# Shaping a nanobody against the helical face of YukE

A glutamine lies in the middle of the binding site on the protein YukE, with an amide that can both donate and accept hydrogen bonds. The nanobody examined here lays its third binding loop, CDR3, across this residue. Nothing here rests on measurement, as every structure and every effect on binding is computed.

Target sequence: MAGLIRVTPEELRAMAKQYGVESQEVLNQVDRLNRMISDLKSMWEGASSEAFADQYEQLKPSFIKMSDLLQDVNQQLDQTANTLESTDQDIANQIRG

Starting nanobody: QLQLVESGGGLVQAGGSLRLSCTASGFTKSMGWFRQGPGKEREFVASIVVNIGKTYYADSVKGRFTISRDNAKNTLYLQMNSLKSEDTAVYYCAAATTVALYDEEDFDYWGKGTRVTVSS

A model of the two together, with the target as the first chain:
């Protein structure tokens, strides 16, 4: 029996904000790792540091895609909140006439 | 303190192009452009996460504006093409020492702005 629990536009916007924060945090993590890998390469030259850097470069696009997904969820939740709010106003206007 | 100096503003005819520049005096993780048109609130235009190179654009400028950065010169650019009268505004360079995407409140440092006027 789905669909009996209602969510408010305000609750959707709060949830949207959390996804936006998480999107930013993923990119902050990538920025930190970029710097840490760069520092590692300058302190430890050799095949092992090159292998670690290569593996990180292969994984990095997946982190960026996760950030994009979180941003998409943020935008969809905000859009849903706006739609729900507009529907409530339309109904109220019809009652007042 | 981190200082941002914009340049490149001016008068341009509709359909024309203009390139804005912003030089930062120190380390940044994010940089961006905001603008304030006559009688309007300041709004997001474009941003870049410096080390990653990920860019973000307001819907109103997608396909017409391109943000880029010269890391060696610590300089941010905004290439504005197909300019419209509604693009008339003071354009502000903004920066943050954390990752910031498009919310004005997440950018801690601001330039004085450069005026762009698009005439018909």
């Amino acid at each position: 029996m789905a669909g009996l629990i209602r969510v408010t536009p305000e609750e959707l916007r709060a949830m949207a904000k959390q996804y936006g924060v998480e999107s930013q945090e993923v990119l902050n993590q990538v920025d930190r790792l970029n710097r840490m890998i760069s520092d590692l390469k300058s302190m430890w030259e050799g095949a092992s540091s090159e292998a670690f850097a290569d593996q990180y470069e292969q994984l990095k696009p997946s982190f960026i895609k996760m950030s994009d997904l979180l941003q998409d969820v943020n935008q969809q939740l905000d859009q849903t909140a706006n739609t729900l709010e507009s529907t409530d106003q339309d109904i109220a206007n019809q009652i007042r006439g | 303190q981190l200082q941002l100096v914009e340049s490149g503003g001016g008068l341009v005819q509709a359909g024309g192009s203009l390139r804005l520049s912003c030089t930062a005096s120190g380390f940044t993780k994010s940089m961006g452009w905001f603008r304030q048109g006559p009688g309007k609130e300041r709004e997001f235009v474009a941003s870049i996460v410096v080390n990653i190179g990920k860019t973000y654009y307001a819907d109103s400028v997608k396909g017409r504006f391109t943000i880029s950065r010269d890391n060696a010169k610590n300089t941010l650019y905004l290439q504005m093409n197909s300019l419209k009268s509604e693009d008339t505004a003071v354009y502000y360079c903004a920066a943050a020492t954390t990752v910031a995407l498009y919310d004005e409140e997440d950018f801690d440092y601001w330039g004085k702005g450069t005026r762009v006027t698009v005439s018909s």

Numbering runs sequentially along each chain and follows no antibody scheme. The target's glutamine, Q24, initially meets binder residues V99, L101 and D106. Outside CDR3, the binder's K29 and K54 form salt bridges with target D31 and D68, respectively. Each step applies swaps to the template, meaning the best design so far.

## CDR3 along the glutamine's helix

The first step makes V99Q and L101E, and the predicted strength of binding shrinks sharply. In the template, V99 rests on target L27 and N28, and L101 on target Q24. The variant has no reliable placement, possibly because its polar side chains are costly to withdraw from water.

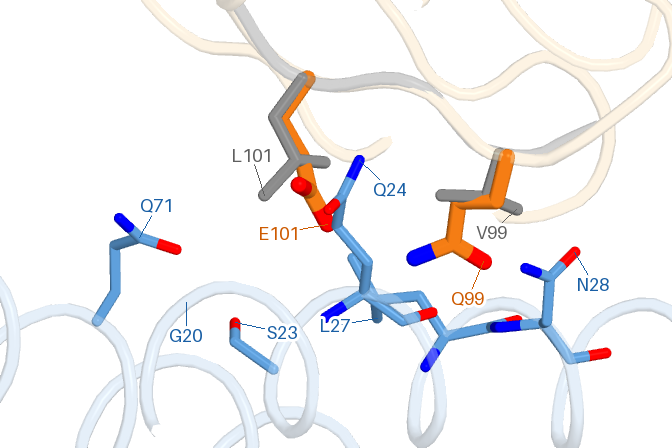
V99Q and L101E laid onto the template's pose, with old side chains gray, new ones orange and target residues, including Q24, L27 and N28, blue. These views use one predicted model apiece and draw its polar contacts as dashes; some don't hold up in repeat predictions, and the text doesn't count them.

The computed affinity of the T98P, D106Y variant comes out about even with the template's. Position 98 only grazes target N28 as either residue, while position 106 trades a hydrogen bond to target Q24 for packing against it. Neither swap is kept.

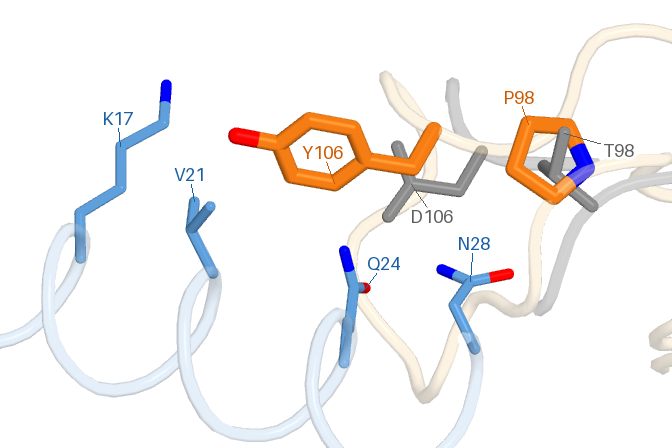
T98P and D106Y with target K17, V21, Q24 and N28.

With D103Y and D106F, the modelled binder appears to bind far more tightly. D103 has no stable partner, whereas Y103 lies against target K17 and G20 and hydrogen-bonds to target N74. F106 gives up the hydrogen bond to target Q24 but covers that residue and its neighbour V21. Flat rings plausibly suit a helix surface left open by glycine, though neither swap is tested alone. This variant becomes the template.

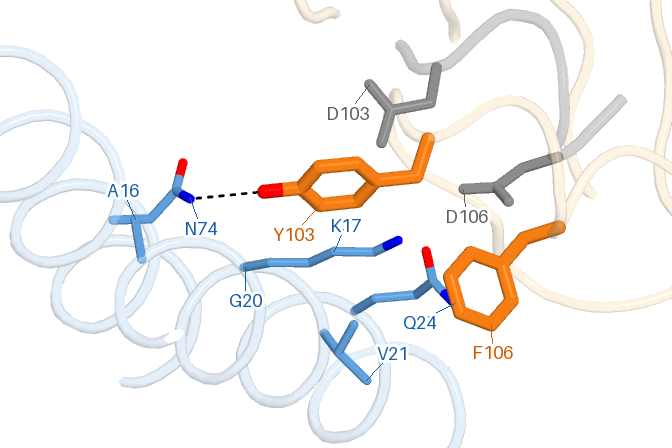
D103Y and D106F with target K17, G20, V21, Q24 and N74.

If V99Y and A100L are made, the binder is expected to bind much worse. V99 fits against target L27 and N28, its backbone hydrogen-bonded to the latter, while A100 just brushes target Q24. No dependable pose emerges, and the added bulk may crowd the loop off the helix.

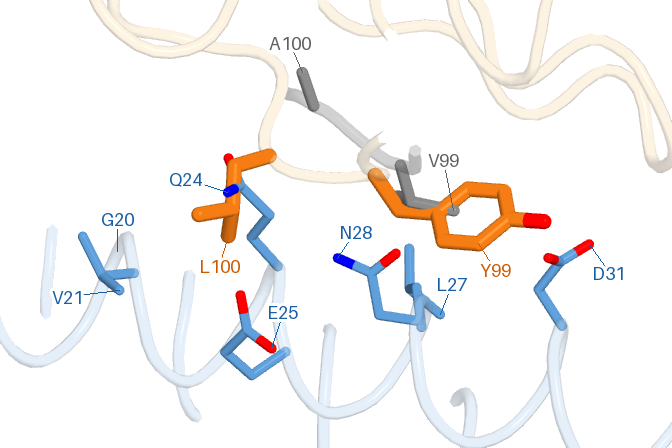
V99Y and A100L laid onto the template's pose, with target Q24, L27 and N28.

Provided Y103K and F106D are present, the predicted hold on the target loosens greatly. K103 finds no lasting partner in place of target K17, G20 and N74. D106 recovers the hydrogen bond to target Q24 but leaves target V21, so that bond seems a poor substitute for the rings' contacts.

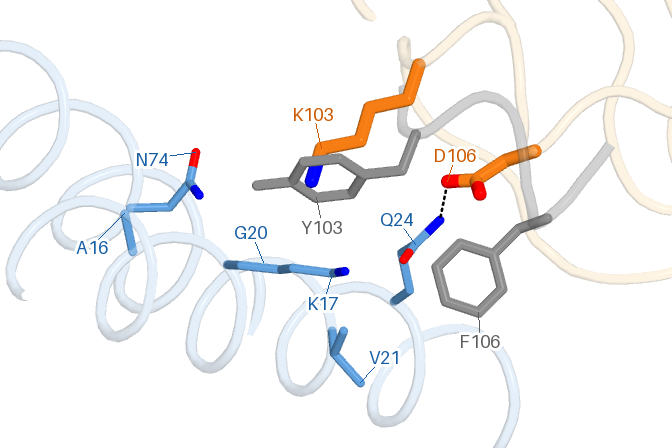
Y103K and F106D with target K17, G20, V21, Q24 and N74.

For the Y103H, E105N variant, computed binding strength falls steeply. Histidine lacks the reach of the tyrosine that bonds to target N74, and neutral asparagine cannot keep E105's salt bridge with target K17. Either loss could matter, but the complex is too uncertain to show new contacts.

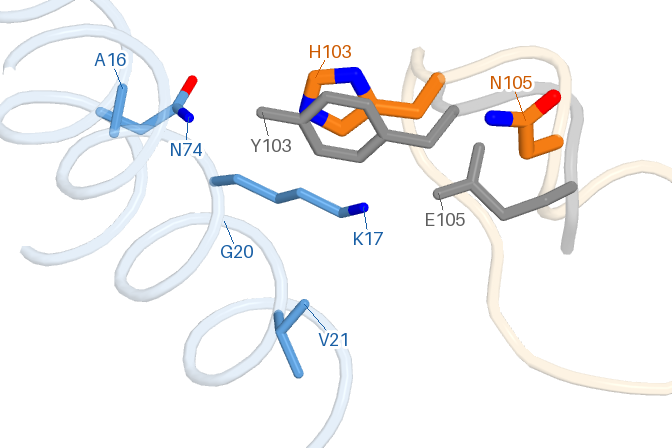
Y103H and E105N with target K17, G20 and N74.

## CDR3 between the helices

Set against the template, the Y102L, Y103R variant comes out behind in predicted affinity. L102 touches target Q71 and Q75, and R103 stays against target K17 while forming a salt bridge with target D78. Both tyrosines' hydrogen bonds to target N74 disappear, however, and the new charge pair apparently does not compensate.

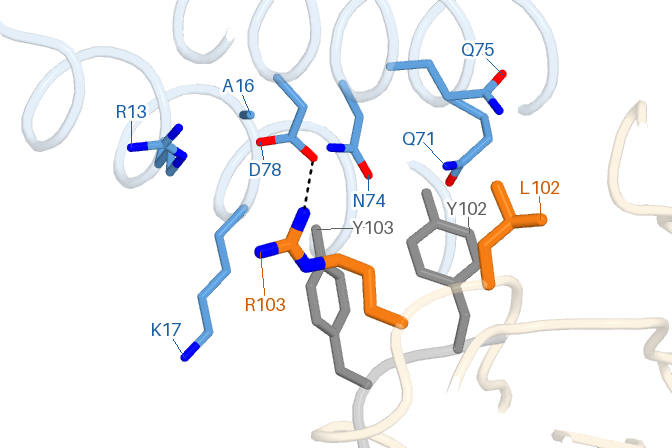
Y102L and Y103R with target K17, Q71, N74, Q75 and D78.

With L101S and Y103R, the binder appears in the model to bind far less tightly. Serine offers little to replace leucine's packing against target S23 and Q24, and no clear binding mode remains. Since R103 also occurs in the milder preceding loss, the small residue at 101 may add to the damage.

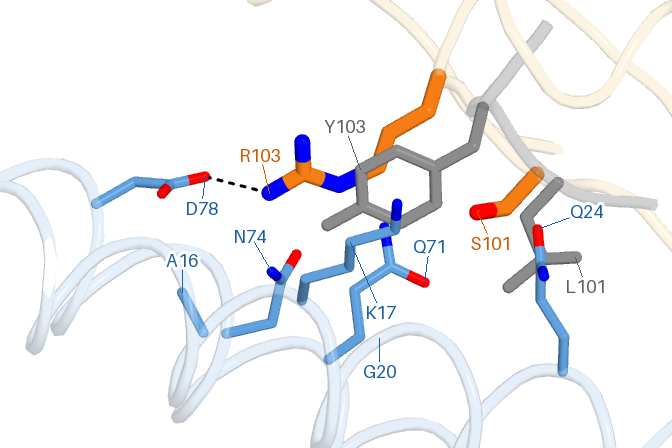
L101S and Y103R with target K17, Q24, N74 and D78.

If Y102G and F106E are made, binding is predicted to be much worse. The swaps remove one ring from target Q71 and N74 and another from target V21 and Q24. The variant cannot be placed with confidence, and glycine's flexibility may compound the lost packing.

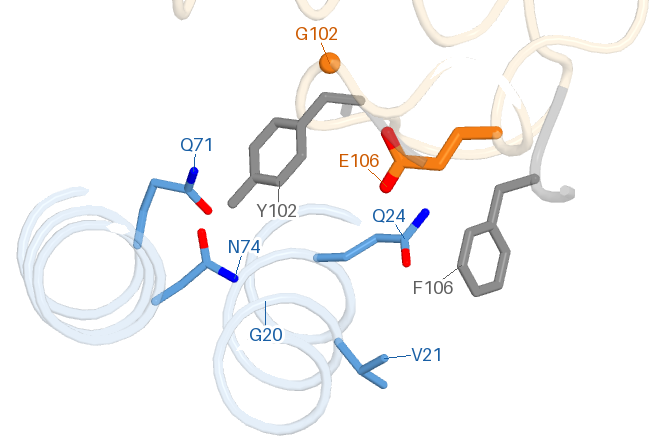
Y102G and F106E with target V21, Q24, Q71 and N74.

## The target's L27 patch and the adjoining helix surface

Once V99S and Y103Q are present, the binder's expected hold slackens severely. Serine has less nonpolar surface than valine to offer target L27, and glutamine has no ring to lay over target G20. Without a trustworthy pose, these explanations remain inferences from the old contacts.

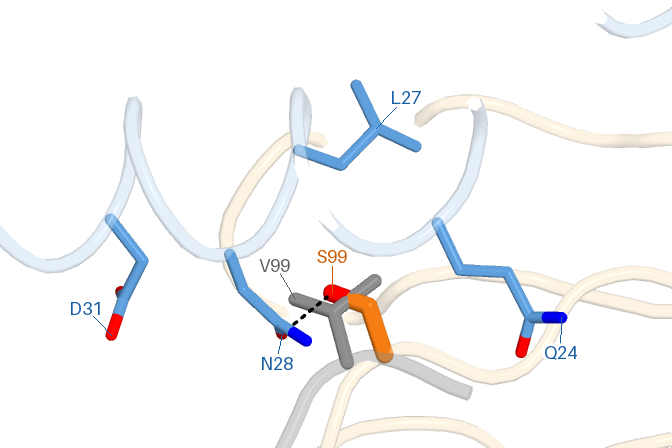
V99S with target Q24, L27, N28 and D31.

For the I52Y, A100Y variant, modelled binding strength drops heavily. I52, in the second binding loop, sits against the nonpolar target residues L27 and V30, while A100 scarcely reaches the target. Tyrosine may be too large at either position, although the variant's placement is unresolved.

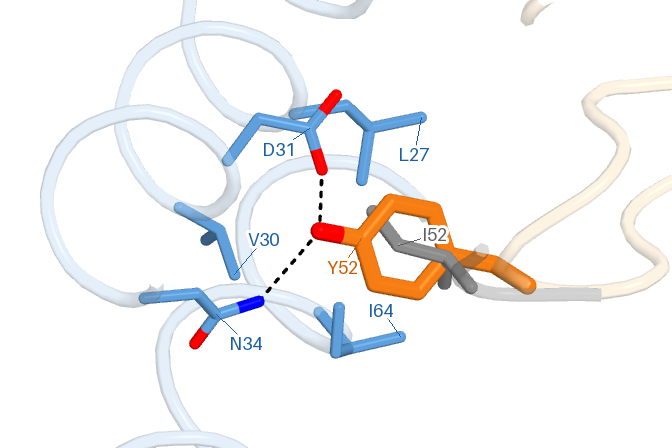
I52Y with target L27, V30, D31, N34 and I64.

The predicted affinity of the A100P, F106D variant lands far behind the template's. No convincing complex forms. Aspartate again removes the ring from target V21 and Q24, and proline may distort the backbone between binder residues 99 and 101, which both hydrogen-bond to the helix.

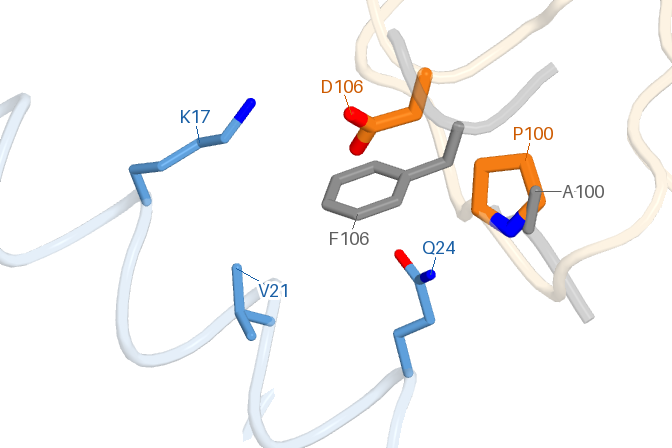
A100P and F106D with target K17, V21 and Q24.

## Around the target's Q24, Q71 and N74

With L101D and Y102F, the computed binder appears to bind less tightly. D101 retains the backbone hydrogen bond and packing at target Q24 but loses target S23. F102 still meets target Q71 but, lacking a hydroxyl, no longer bonds to target N74. The cost could come from either swap.

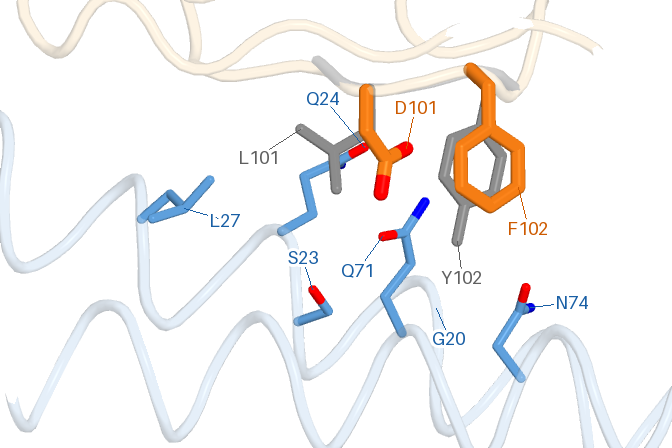
L101D and Y102F with target S23, Q24, Q71 and N74.

If A100L and Y103L are made, the binder is expected to bind far worse. Leucine adds bulk at 100, beside target Q24, and at 103 supplies neither a flat face nor a hydroxyl for target N74. The pose is uncertain, but hydrophobicity alone seems insufficient here.

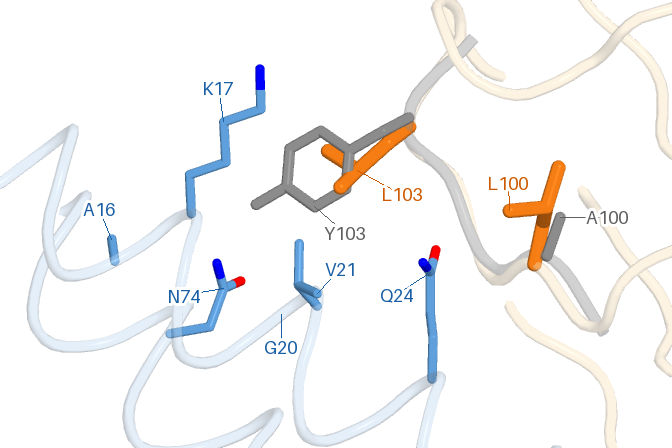
A100L and Y103L with target K17, G20, Q24 and N74.

Provided A100N and L101F are present, the predicted hold stays about the same. N100 remains marginal to the interface, while F101 keeps leucine's contacts and extends to target L27 and Q71. Elsewhere, Y102 trades packing for a hydrogen bond at target Q71, and F106 leaves target Q24, so gains and losses may cancel. The template is unchanged.

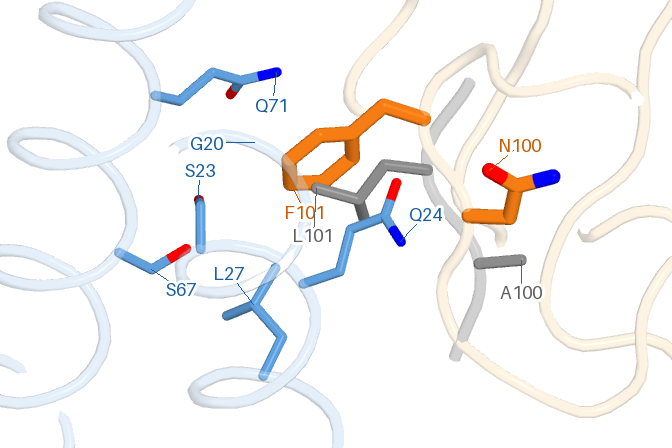
A100N and L101F with target S23, Q24, L27 and Q71.

For the Y102I, F106L variant, the computed strength of binding shrinks drastically. Branched aliphatic chains replace the rings facing target Q71, N74, V21 and Q24, and no reliable arrangement is found. Ring shape, the hydrogen bond from Y102, or both probably matter.

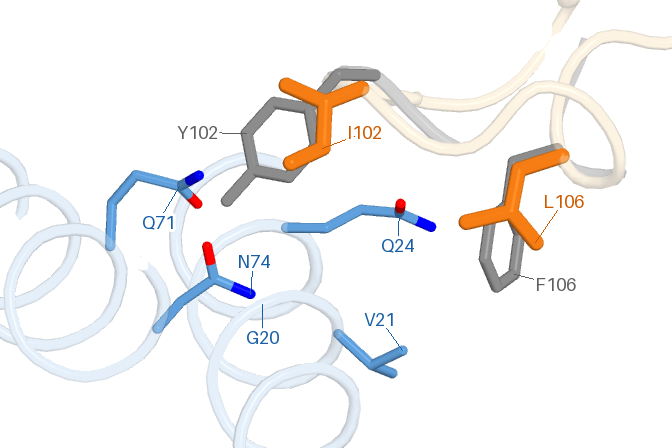
Y102I and F106L with target V21, Q24, Q71 and N74.

## Across the CDR3 footprint

The predicted affinity of the V99I, F106Y variant comes out ahead of the template's. I99 keeps valine's contacts with target L27 and N28, Y106 still covers target V21 and Q24, and binder N51 regains a hydrogen bond to target D31. Slightly larger side chains may fit more snugly, but their unchanged partners leave the cause open. Both swaps enter the template.

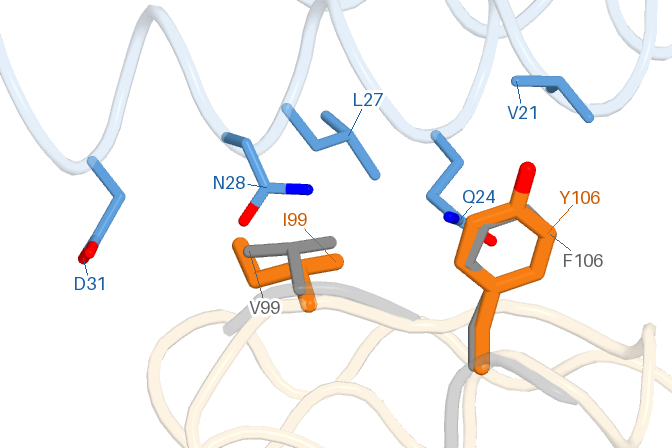
V99I and F106Y with target V21, Q24, L27, N28 and D31.

With A100I and L101V, the modelled binder appears to bind much less tightly. I100 hardly engages the target, and V101 holds target Q24 but loses S23 beside it. Although Y106 gains target K17, Y102 no longer packs against target G20 and Q71, nor Y103 against target V21. Adjacent side chains that branch near the backbone may shift the loop.

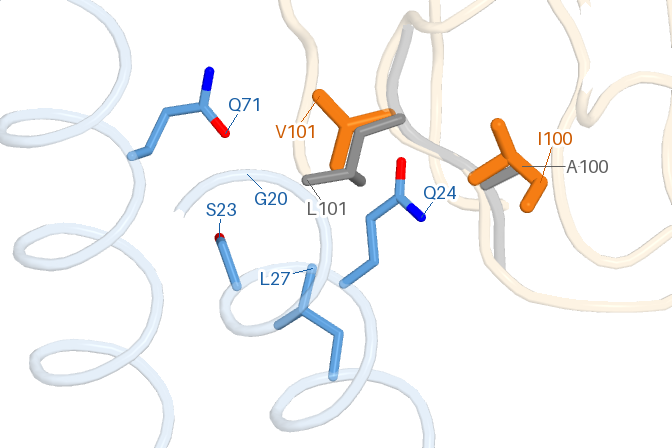
A100I and L101V with target G20, S23, Q24 and Q71.

If Y102S and Y103E are made, predicted binding is far worse. The template's tyrosines together span target K17, G20, V21, Q71 and N74. Without them the binder adopts another pose, in which S102 has no consistent partner and E103 lies near the like-charged target E57. This suggests that the rings help set the binder's orientation.

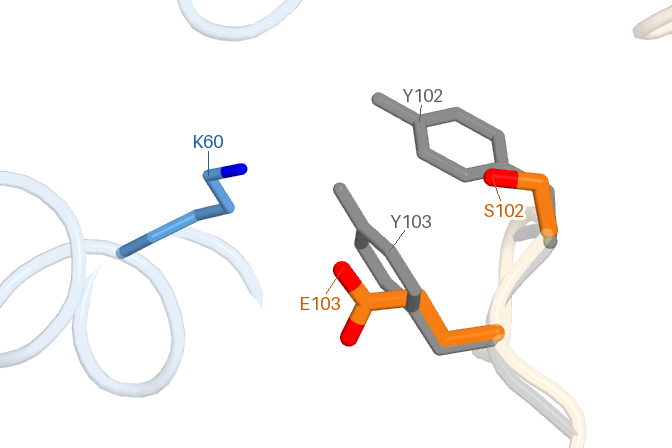
Y102S and Y103E with the old binder laid onto the new pose, beside target K60.

## What YukE asks of a binder

The best design carries V99I, D103Y and D106Y relative to the start. It is predicted to bind far better than the starting nanobody, with moderate confidence in the modelled interface.

Final nanobody: QLQLVESGGGLVQAGGSLRLSCTASGFTKSMGWFRQGPGKEREFVASIVVNIGKTYYADSVKGRFTISRDNAKNTLYLQMNSLKSEDTAVYYCAAATTIALYYEEYFDYWGKGTRVTVSS

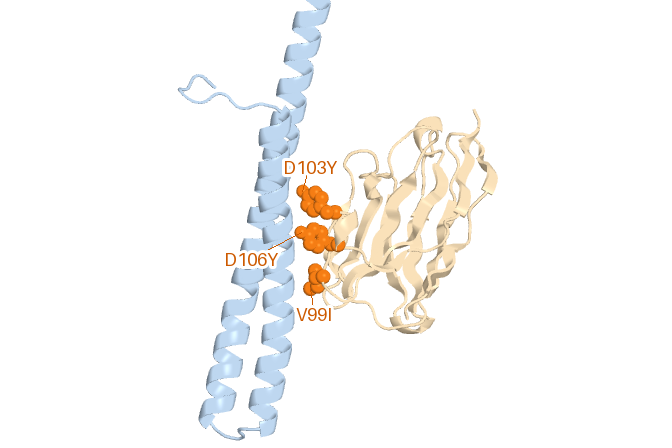
The whole final complex, with the target pale blue, the binder pale orange and side chains that differ from the start as orange spheres.

The predictions favor an aromatic CDR3, with tyrosines at 102 and 103 that cover target G20 and hydrogen-bond to target N74, and a ring at 106 over target V21 and Q24. They favor a compact hydrophobic residue at 99, against target L27 and N28, and leucine or phenylalanine at 101, reaching target S23 and Q24. Around this core, binder I52 meets target L27, and binder K29, K54 and E105 pair with target D31, D68 and K17, respectively.

Because the swaps come in pairs, preferences at single positions remain inferences. Within that limit, the predictions argue against replacing the rings with charged, small or aliphatic residues, and against short or acidic side chains at 101. Position 100 accommodates alanine or asparagine, whereas every variant with proline or a bulky hydrophobic residue there is predicted to bind much more weakly.